The target is GTP cyclohydrolase 1 feedback regulatory protein from Neoptera: MEPVKNVPECLPVNFTYVAVKASLYASDSSVFGLDEAETKALVKKFSNYQKPVINGILLKAAPMEVVNALSQLGYRVVATTGEAEIVWTMQREIL

The starting design is a 79-residue minibinder: SFEEIVRKLRASALESSNMSPESIDSFVELVVELLESVAEESNPERRERLIRTLESIFRHQGLDVAVVDEAIRAALRAS

Folding the sequences together gives this model.
């Protein structure tokens, strides 16, 4: 008999992804991929300010502040790219 | 009340984690906002997804999921 009937298929896990984009020294960060509840939480945390950008929002927060807040929401950085502007790609397991 | 919810969440994080006091305060702030979103959400499917997100966050932080489940129930009653 296979494991308990709540059998995950042979696929390991599904993830949701967000991205943070900014220069390391910026006081503002663009964030992409947040759902509505996460957006409200981060906007509240960071001065109740958001500005729409294409496919995302701009927060008045330095990028490491945003990355650390997303880490507390269960996201992990899985890739970074860039030089003058950096993109942190972060993932969280979908349950 | 949300004051009691906040107190219980903070106490659980202090007991169960190595987070600094600043990190605990930041974490509780984010969790409270998500709890408010659960209470405000009228669509049952989206609300269930938010609940599962909160439980997943607690699991990833190594915190007792029962604590956040109690907070969720309290938030829903207060709304």
């Amino acid at each position: 008999m296979e494991p308990v009937k709540n059998v995950p298929e042979c696929l390991p896990v599904n993830f949701t992804y967000v991205a943070v984009k900014a220069s390391l020294y910026a006081s503002d960060s663009s964030v992409f991929g947040l759902d509505e509840a996460e957006t409200k939480a981060l906007v509240k945390k960071f001065s109740n300010y958001q500005k729409p950008v294409i496919n995302g929002i701009l927060l008045k927060a330095a990028p490491m502040e945003v990355v650390n807040a997303l880490s507390q929401l269960g996201y992990r950085v899985v890739a970074t790219t860039g030089e003058a502007e950096i993109v942190w790609t972060m993932q969280r397991e979908i349950l | 009340s949300f004051e009691e919810i906040v107190r219980k969440l903070r106490a659980s994080a202090l007991e169960s984690s190595n987070m600094s006091p600043e990190s605990i305060d930041s974490f509780v702030e984010l969790v409270v906002e998500l709890l408010e979103s659960v209470a405000e959400e009228s669509n049952p499917e989206r609300r269930e997804r938010l609940i599962r997100t909160l439980e997943s966050i607690f699991r990833h932080q190594g915190l007792d999921v029962a604590v956040v489940d109690e907070a969720i129930r309290a938030a829903l009653r207060a709304s």

The site centres on two helical stretches of the target, A37 to K45 and A69 to L73. Beside them lie the strand residues R92 and E93 and the loop residues D35, G74, I94 and L95. The target's A37, A41, A69 and L73 offer a nonpolar surface, bordered by the positive charges of K40, K44 and K45 and by the polar Q72.

The binder meets this site with helices 2 and 3. In the starting design, its L30, L34, L50 and I57 cover the nonpolar surface, its E33 and E40 form salt bridges with target lysines, and its S23, S26, F27 and Q61 make hydrogen bonds to target Q72. All structures and effects on binding described here are computed, not measured.

## Variant 1: L30Q

L30Q, in helix 2, scores far below the starting design. The original leucine sits among target A41, K45, A69 and L73, and with glutamine in its place the binder cannot be positioned reliably on the target. A likely reason is that a polar amide loses its contact with water in this mostly nonpolar hollow and finds little to bond with in return. L30 is kept.

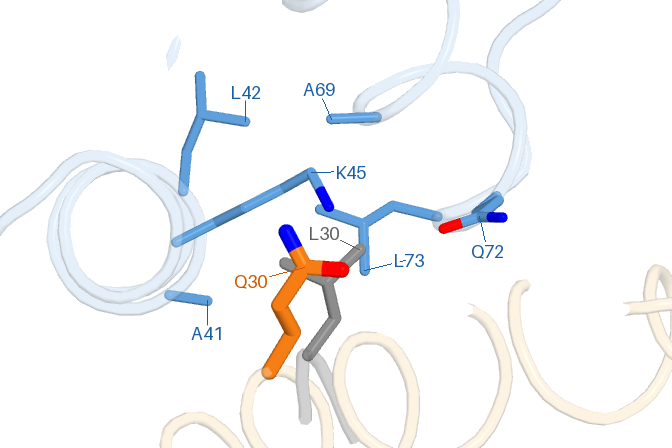
L30Q near target A41, L42, K45, A69, Q72 and L73, with the old side chain in gray, the new one in orange and the target's residues in blue. Dashes in these pictures mark polar contacts in a single prediction; the text counts only contacts that most of the models share.

## Variant 2: S37Q

The helix 2 substitution S37Q is predicted to boost binding over the starting design. Serine only grazes target A37 and K40, whereas glutamine lies against both and forms a hydrogen bond to the backbone of A37. Its extra length appears to close a gap that serine cannot span.

Elsewhere, binder E36 gains a salt bridge with target K44, while the backbones of binder S23 and F27 lose their hydrogen bonds to target Q72. This variant becomes the running best.

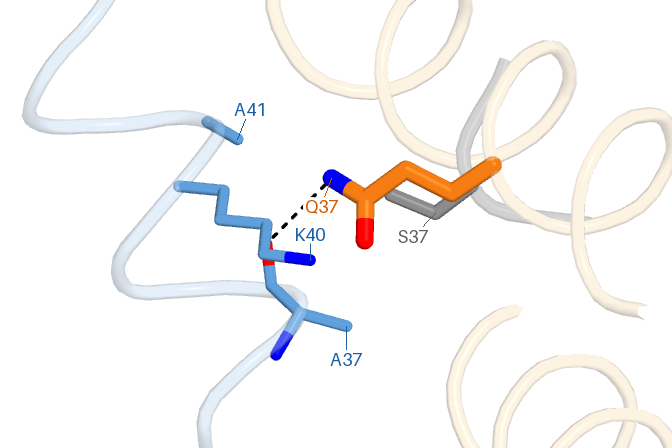
S37Q beside target A37, K40 and A41.

## Variant 3: Q37K

At the same position, Q37K scores far below the running best. The glutamine had engaged target A37 and K40, but the lysine variant yields no dependable model of the complex. Lysine has ample reach, so the trouble probably lies in trading a neutral amide for a positive charge next to target K40. Q37 stays.

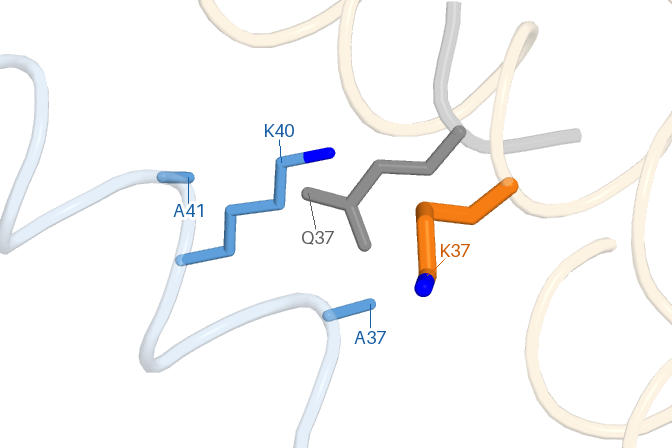
Q37K with target A37, K40 and A41.

## Variant 4: S26A

S26A, also in helix 2, is predicted to diminish binding. The serine makes hydrogen bonds to target K45 and Q72, while alanine, which has no hydroxyl, merely brushes K45. Binder L30 also loses contact with that lysine, and a new contact between binder H60 and target R92 evidently does not compensate. The hydroxyl may help hold the flexible lysine against the binder, and S26 is retained.

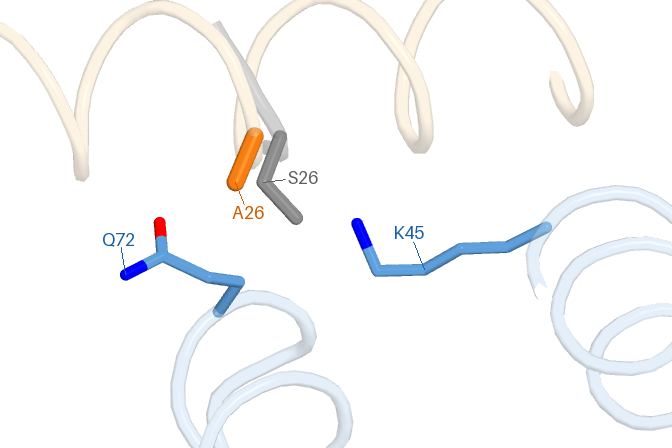
S26A next to target K45 and Q72.

## Variant 5: S56A

In helix 3, S56A scores below the running best. Serine here forms hydrogen bonds to the backbone of target E93 and L95, at the end of the target chain. Alanine offers only a nonpolar contact with L95. The exposed backbone seems better served by a polar partner, and the substitution is dropped.

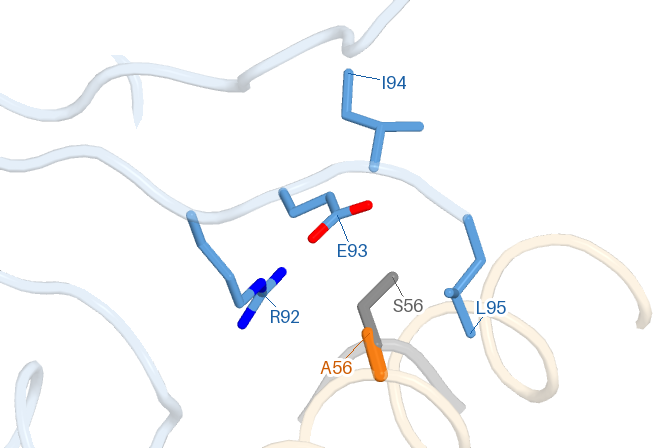
S56A alongside target R92, E93, I94 and L95.

## Variant 6: F27T/E29K

Together, the helix 2 substitutions F27T/E29K are predicted to diminish binding greatly. Threonine still touches target Q72, as phenylalanine did, but lysine gives up the salt bridge between E29 and target K45 and finds no lasting partner. Binder L34 loses contact with target E38, while binder R46 gains a salt bridge with target E36.

Repulsion from K45 and loss of the aromatic ring are both plausible causes, and this variant cannot separate them. Neither substitution is kept.

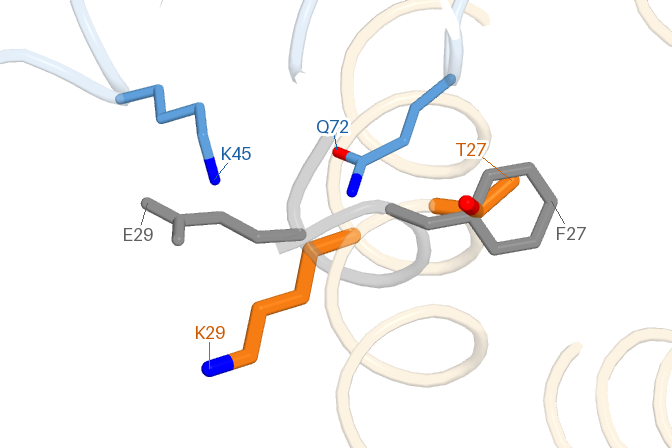
F27T/E29K near target K45 and Q72.

## Variant 7: S23Q/F27H

S23Q/F27H scores below the running best. Position 23 of helix 2 remains in only marginal contact with target Q72. Histidine at position 27 keeps the contact with Q72 and adds a hydrogen bond to its backbone.

However, binder S26 and Q61 lose their own hydrogen bonds to Q72, and binder L34 parts from target E38. The new bond may come at the expense of a better existing arrangement, though neither substitution is tested alone. Both are discarded.

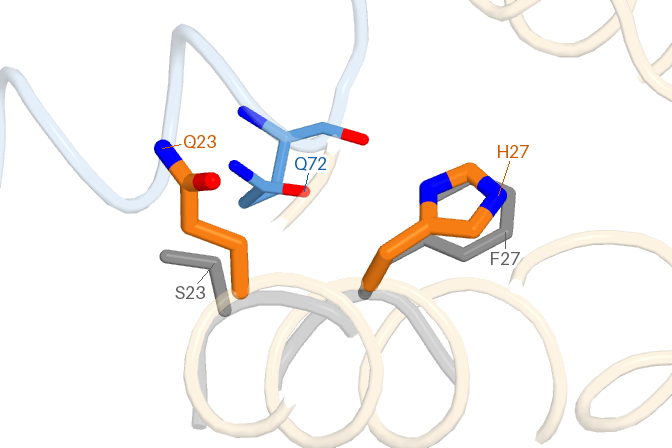
S23Q/F27H around target Q72.

## Variant 8: L30H

L30H is predicted to diminish binding sharply. Once histidine replaces the leucine lodged among target A41, K45, A69 and L73, the binder's placement becomes uncertain. A rigid, polar ring probably matches this hollow in neither shape nor chemistry, which agrees with the result for glutamine. The running best keeps L30.

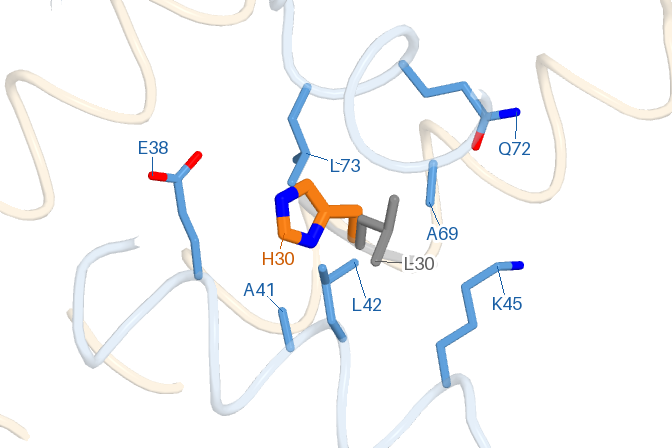
L30H, laid onto the earlier design's pose, with target E38, A41, L42, K45, A69, Q72 and L73.

## Variant 9: F27A

On its own, F27A scores far below the running best. Alanine still contacts target Q72, and the only contact lost is between binder L34 and target E38, so the contacts hardly explain the size of the drop. The large ring may cover more of Q72 or help set the binder's helices against each other. F27 is retained.

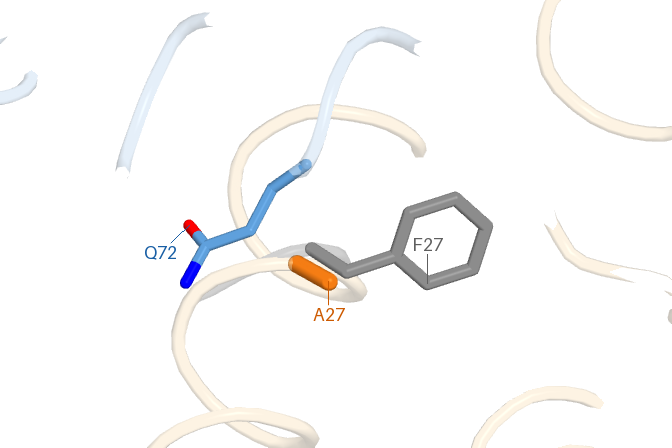
F27A beside target Q72.

## Variant 10: L30I/L34Q

With L30I/L34Q, the design scores far below the running best. The two leucines lie on successive turns of helix 2, with L30 in its hollow and L34 against target A37, E38 and A41. No trustworthy bound arrangement emerges after the change.

Isoleucine is nonpolar but branches closer to the backbone, and glutamine brings polarity into the same nonpolar strip. Either could be responsible, and both leucines stay.

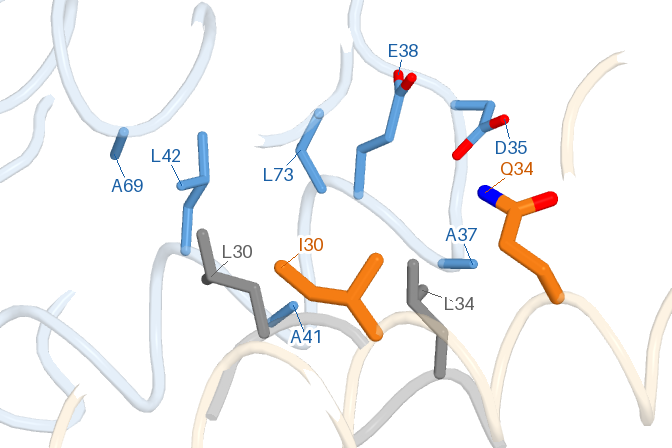
L30I/L34Q with target D35, A37, E38, A41, L42, A69 and L73.

## Variant 11: R59H/Q61H

The helix 3 pair R59H/Q61H is predicted to boost binding. H59 rests against target L95, as arginine did. H61 preserves the glutamine's hydrogen bond to the backbone of target Q72 and also lies against that residue.

Added surface contact with the hydrogen bond intact is a reasonable explanation, but the gain cannot be assigned to either histidine alone. Both join S37Q in the new running best.

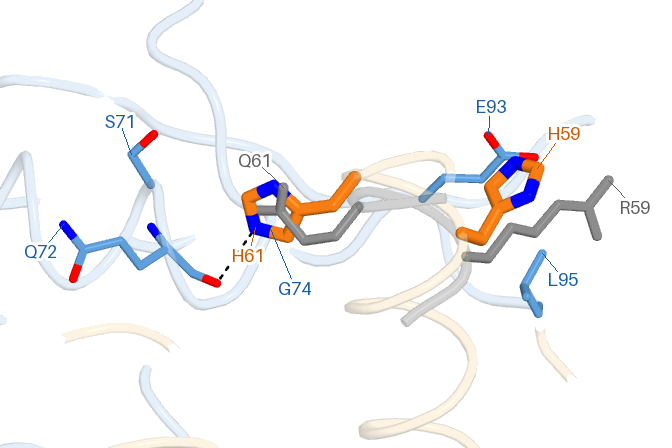
R59H/Q61H near target S71, Q72, G74, E93 and L95.

## Variant 12: F27R

F27R scores below the updated running best. Arginine maintains contact with target Q72 and forms a hydrogen bond to it, while binder S26 loses its bond to the same residue. As in the variant containing F27H, a polar side chain here seems to compete for a partner that is already engaged. Arginine's bulk may explain why the penalty is milder than for alanine. F27 stays.

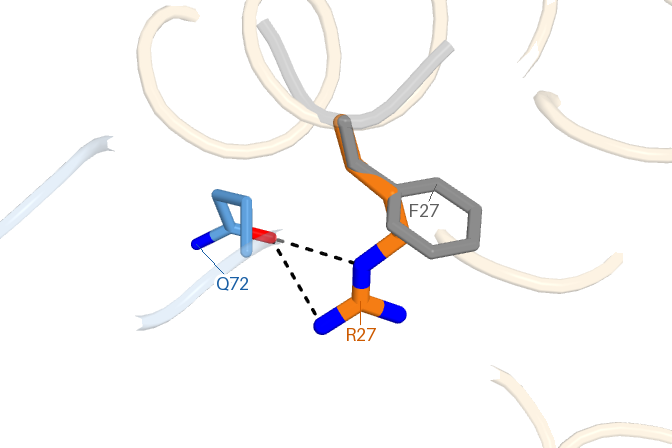
F27R next to target Q72.

## Variant 13: T53S

T53S, in helix 3, scores about level with the running best. Threonine sits against target E38, whereas serine, smaller by a methyl group, only skims target D35, E38 and R92. That contact appears to contribute little. With no clear gain, T53 remains.

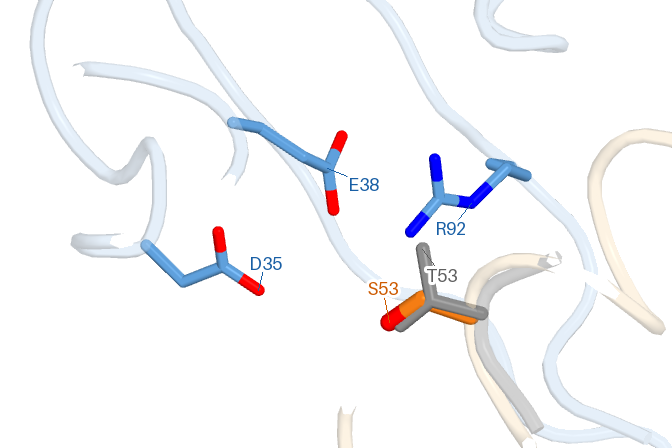
T53S among target D35, E38 and R92.

## Variant 14: E55A

E55A scores above the running best. This helix 3 position makes only glancing contact with target L95 both before and after the substitution, so the contacts do not account for the result. Alanine may stabilize the helix, or removing a negative charge near the target's C-terminus may help. E55A is carried forward with S37Q and R59H/Q61H.

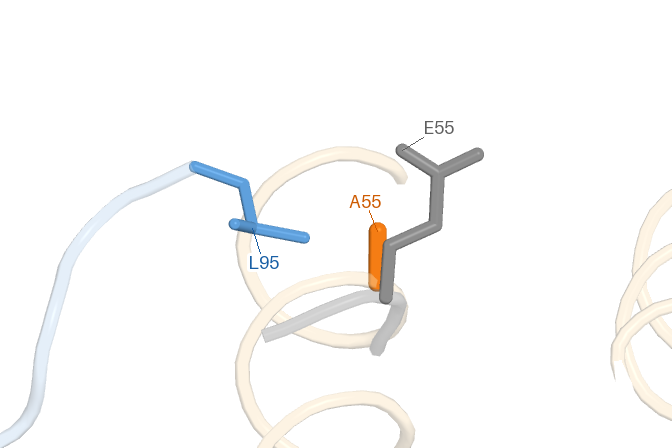
E55A beside target L95.

## Variant 15: F27I/E29R

F27I/E29R is predicted to diminish binding by a wide margin. Isoleucine keeps the contact with target Q72, but arginine forfeits the salt bridge to target K45 and settles on no other target residue. Binder L30 loses contact with target A69, and the hydrogen bond from binder H60 moves from the backbone of target G74 to that of S71.

As with F27T/E29K, a positive charge near K45 is a likely liability, although the ring is removed at the same time. The pair is not adopted.

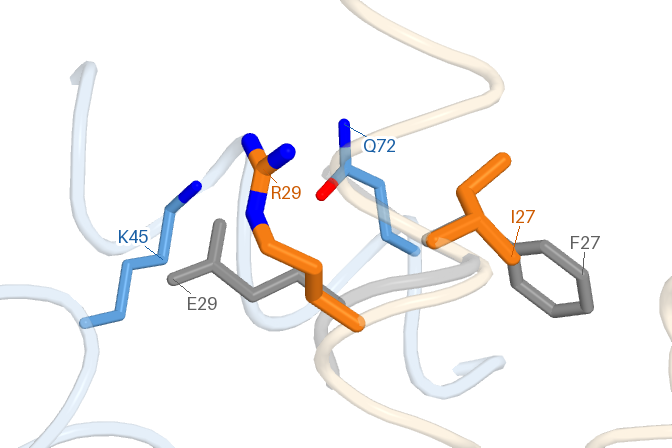
F27I/E29R with target K45 and Q72.

## Variant 16: F27I/E29A

F27I/E29A scores below the running best. Isoleucine again touches target Q72, and alanine cannot replace the salt bridge to target K45. Binder L30 again loses target A69, and H60 makes the same switch from target G74 to S71. In addition, binder I57 loses contact with target R92, while binder S56 comes to rest against target L95.

This variant differs from the previous one only at position 29, so its smaller drop shows that alanine is tolerated better than arginine in this background. That fits repulsion from K45 adding to the cost of a lost salt bridge. The effect of F27I alone remains unknown, and the running best is unchanged.

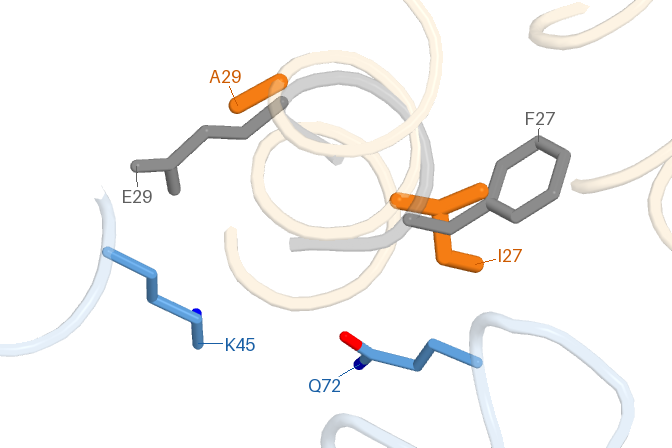
F27I/E29A near target K45 and Q72.

## The final design

The overall best design carries S37Q/E55A/R59H/Q61H. It scores far above the starting design, and its interface is predicted with confidence.

Its sequence is: SFEEIVRKLRASALESSNMSPESIDSFVELVVELLEQVAEESNPERRERLIRTLASIFHHHGLDVAVVDEAIRAALRAS

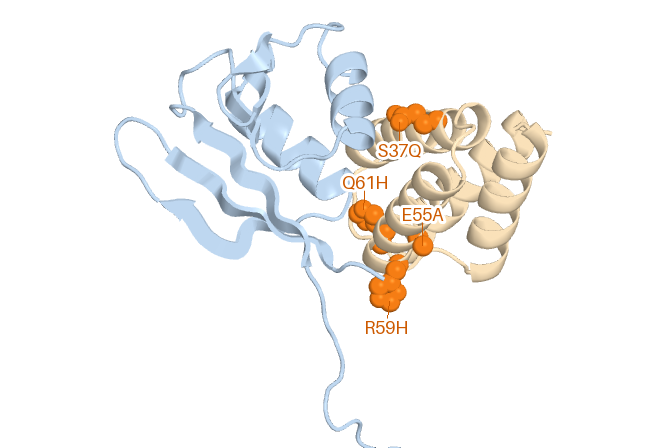
The whole final complex, with the target in pale blue, the binder in pale orange and the side chains that differ from the start as orange spheres.

## What the target wants from a binder

The predictions favor a nonpolar centre. Binder L30 fills the hollow formed by target A41, K45, A69 and L73, with binder L34, L50 and I57 covering the surface nearby. At position 27, beside target Q72, designs with phenylalanine score above every counterpart that replaces it.

Around this centre, they favor polar side chains of suitable reach and charge. Binder E29 and E33 pair with target K45 and K44, respectively. Small hydroxyl groups suit position 26, which links target K45 and Q72, and position 56, which meets the target's C-terminal backbone. Position 37 does best with the longer, neutral glutamine, which reaches the backbone of target A37. Histidines at 59 and 61 are favored as a pair, alanine is preferred to glutamate at 55 for reasons the contacts leave open, and position 53 accepts threonine or serine.

The predictions argue against polar residues at binder position 30, a small side chain at 27, and removal of the hydroxyl at 26 or 56. They also disfavor positive charges at 29 or 37, where the binder faces the target's lysines, and new hydrogen bonds to target Q72 that displace those already there.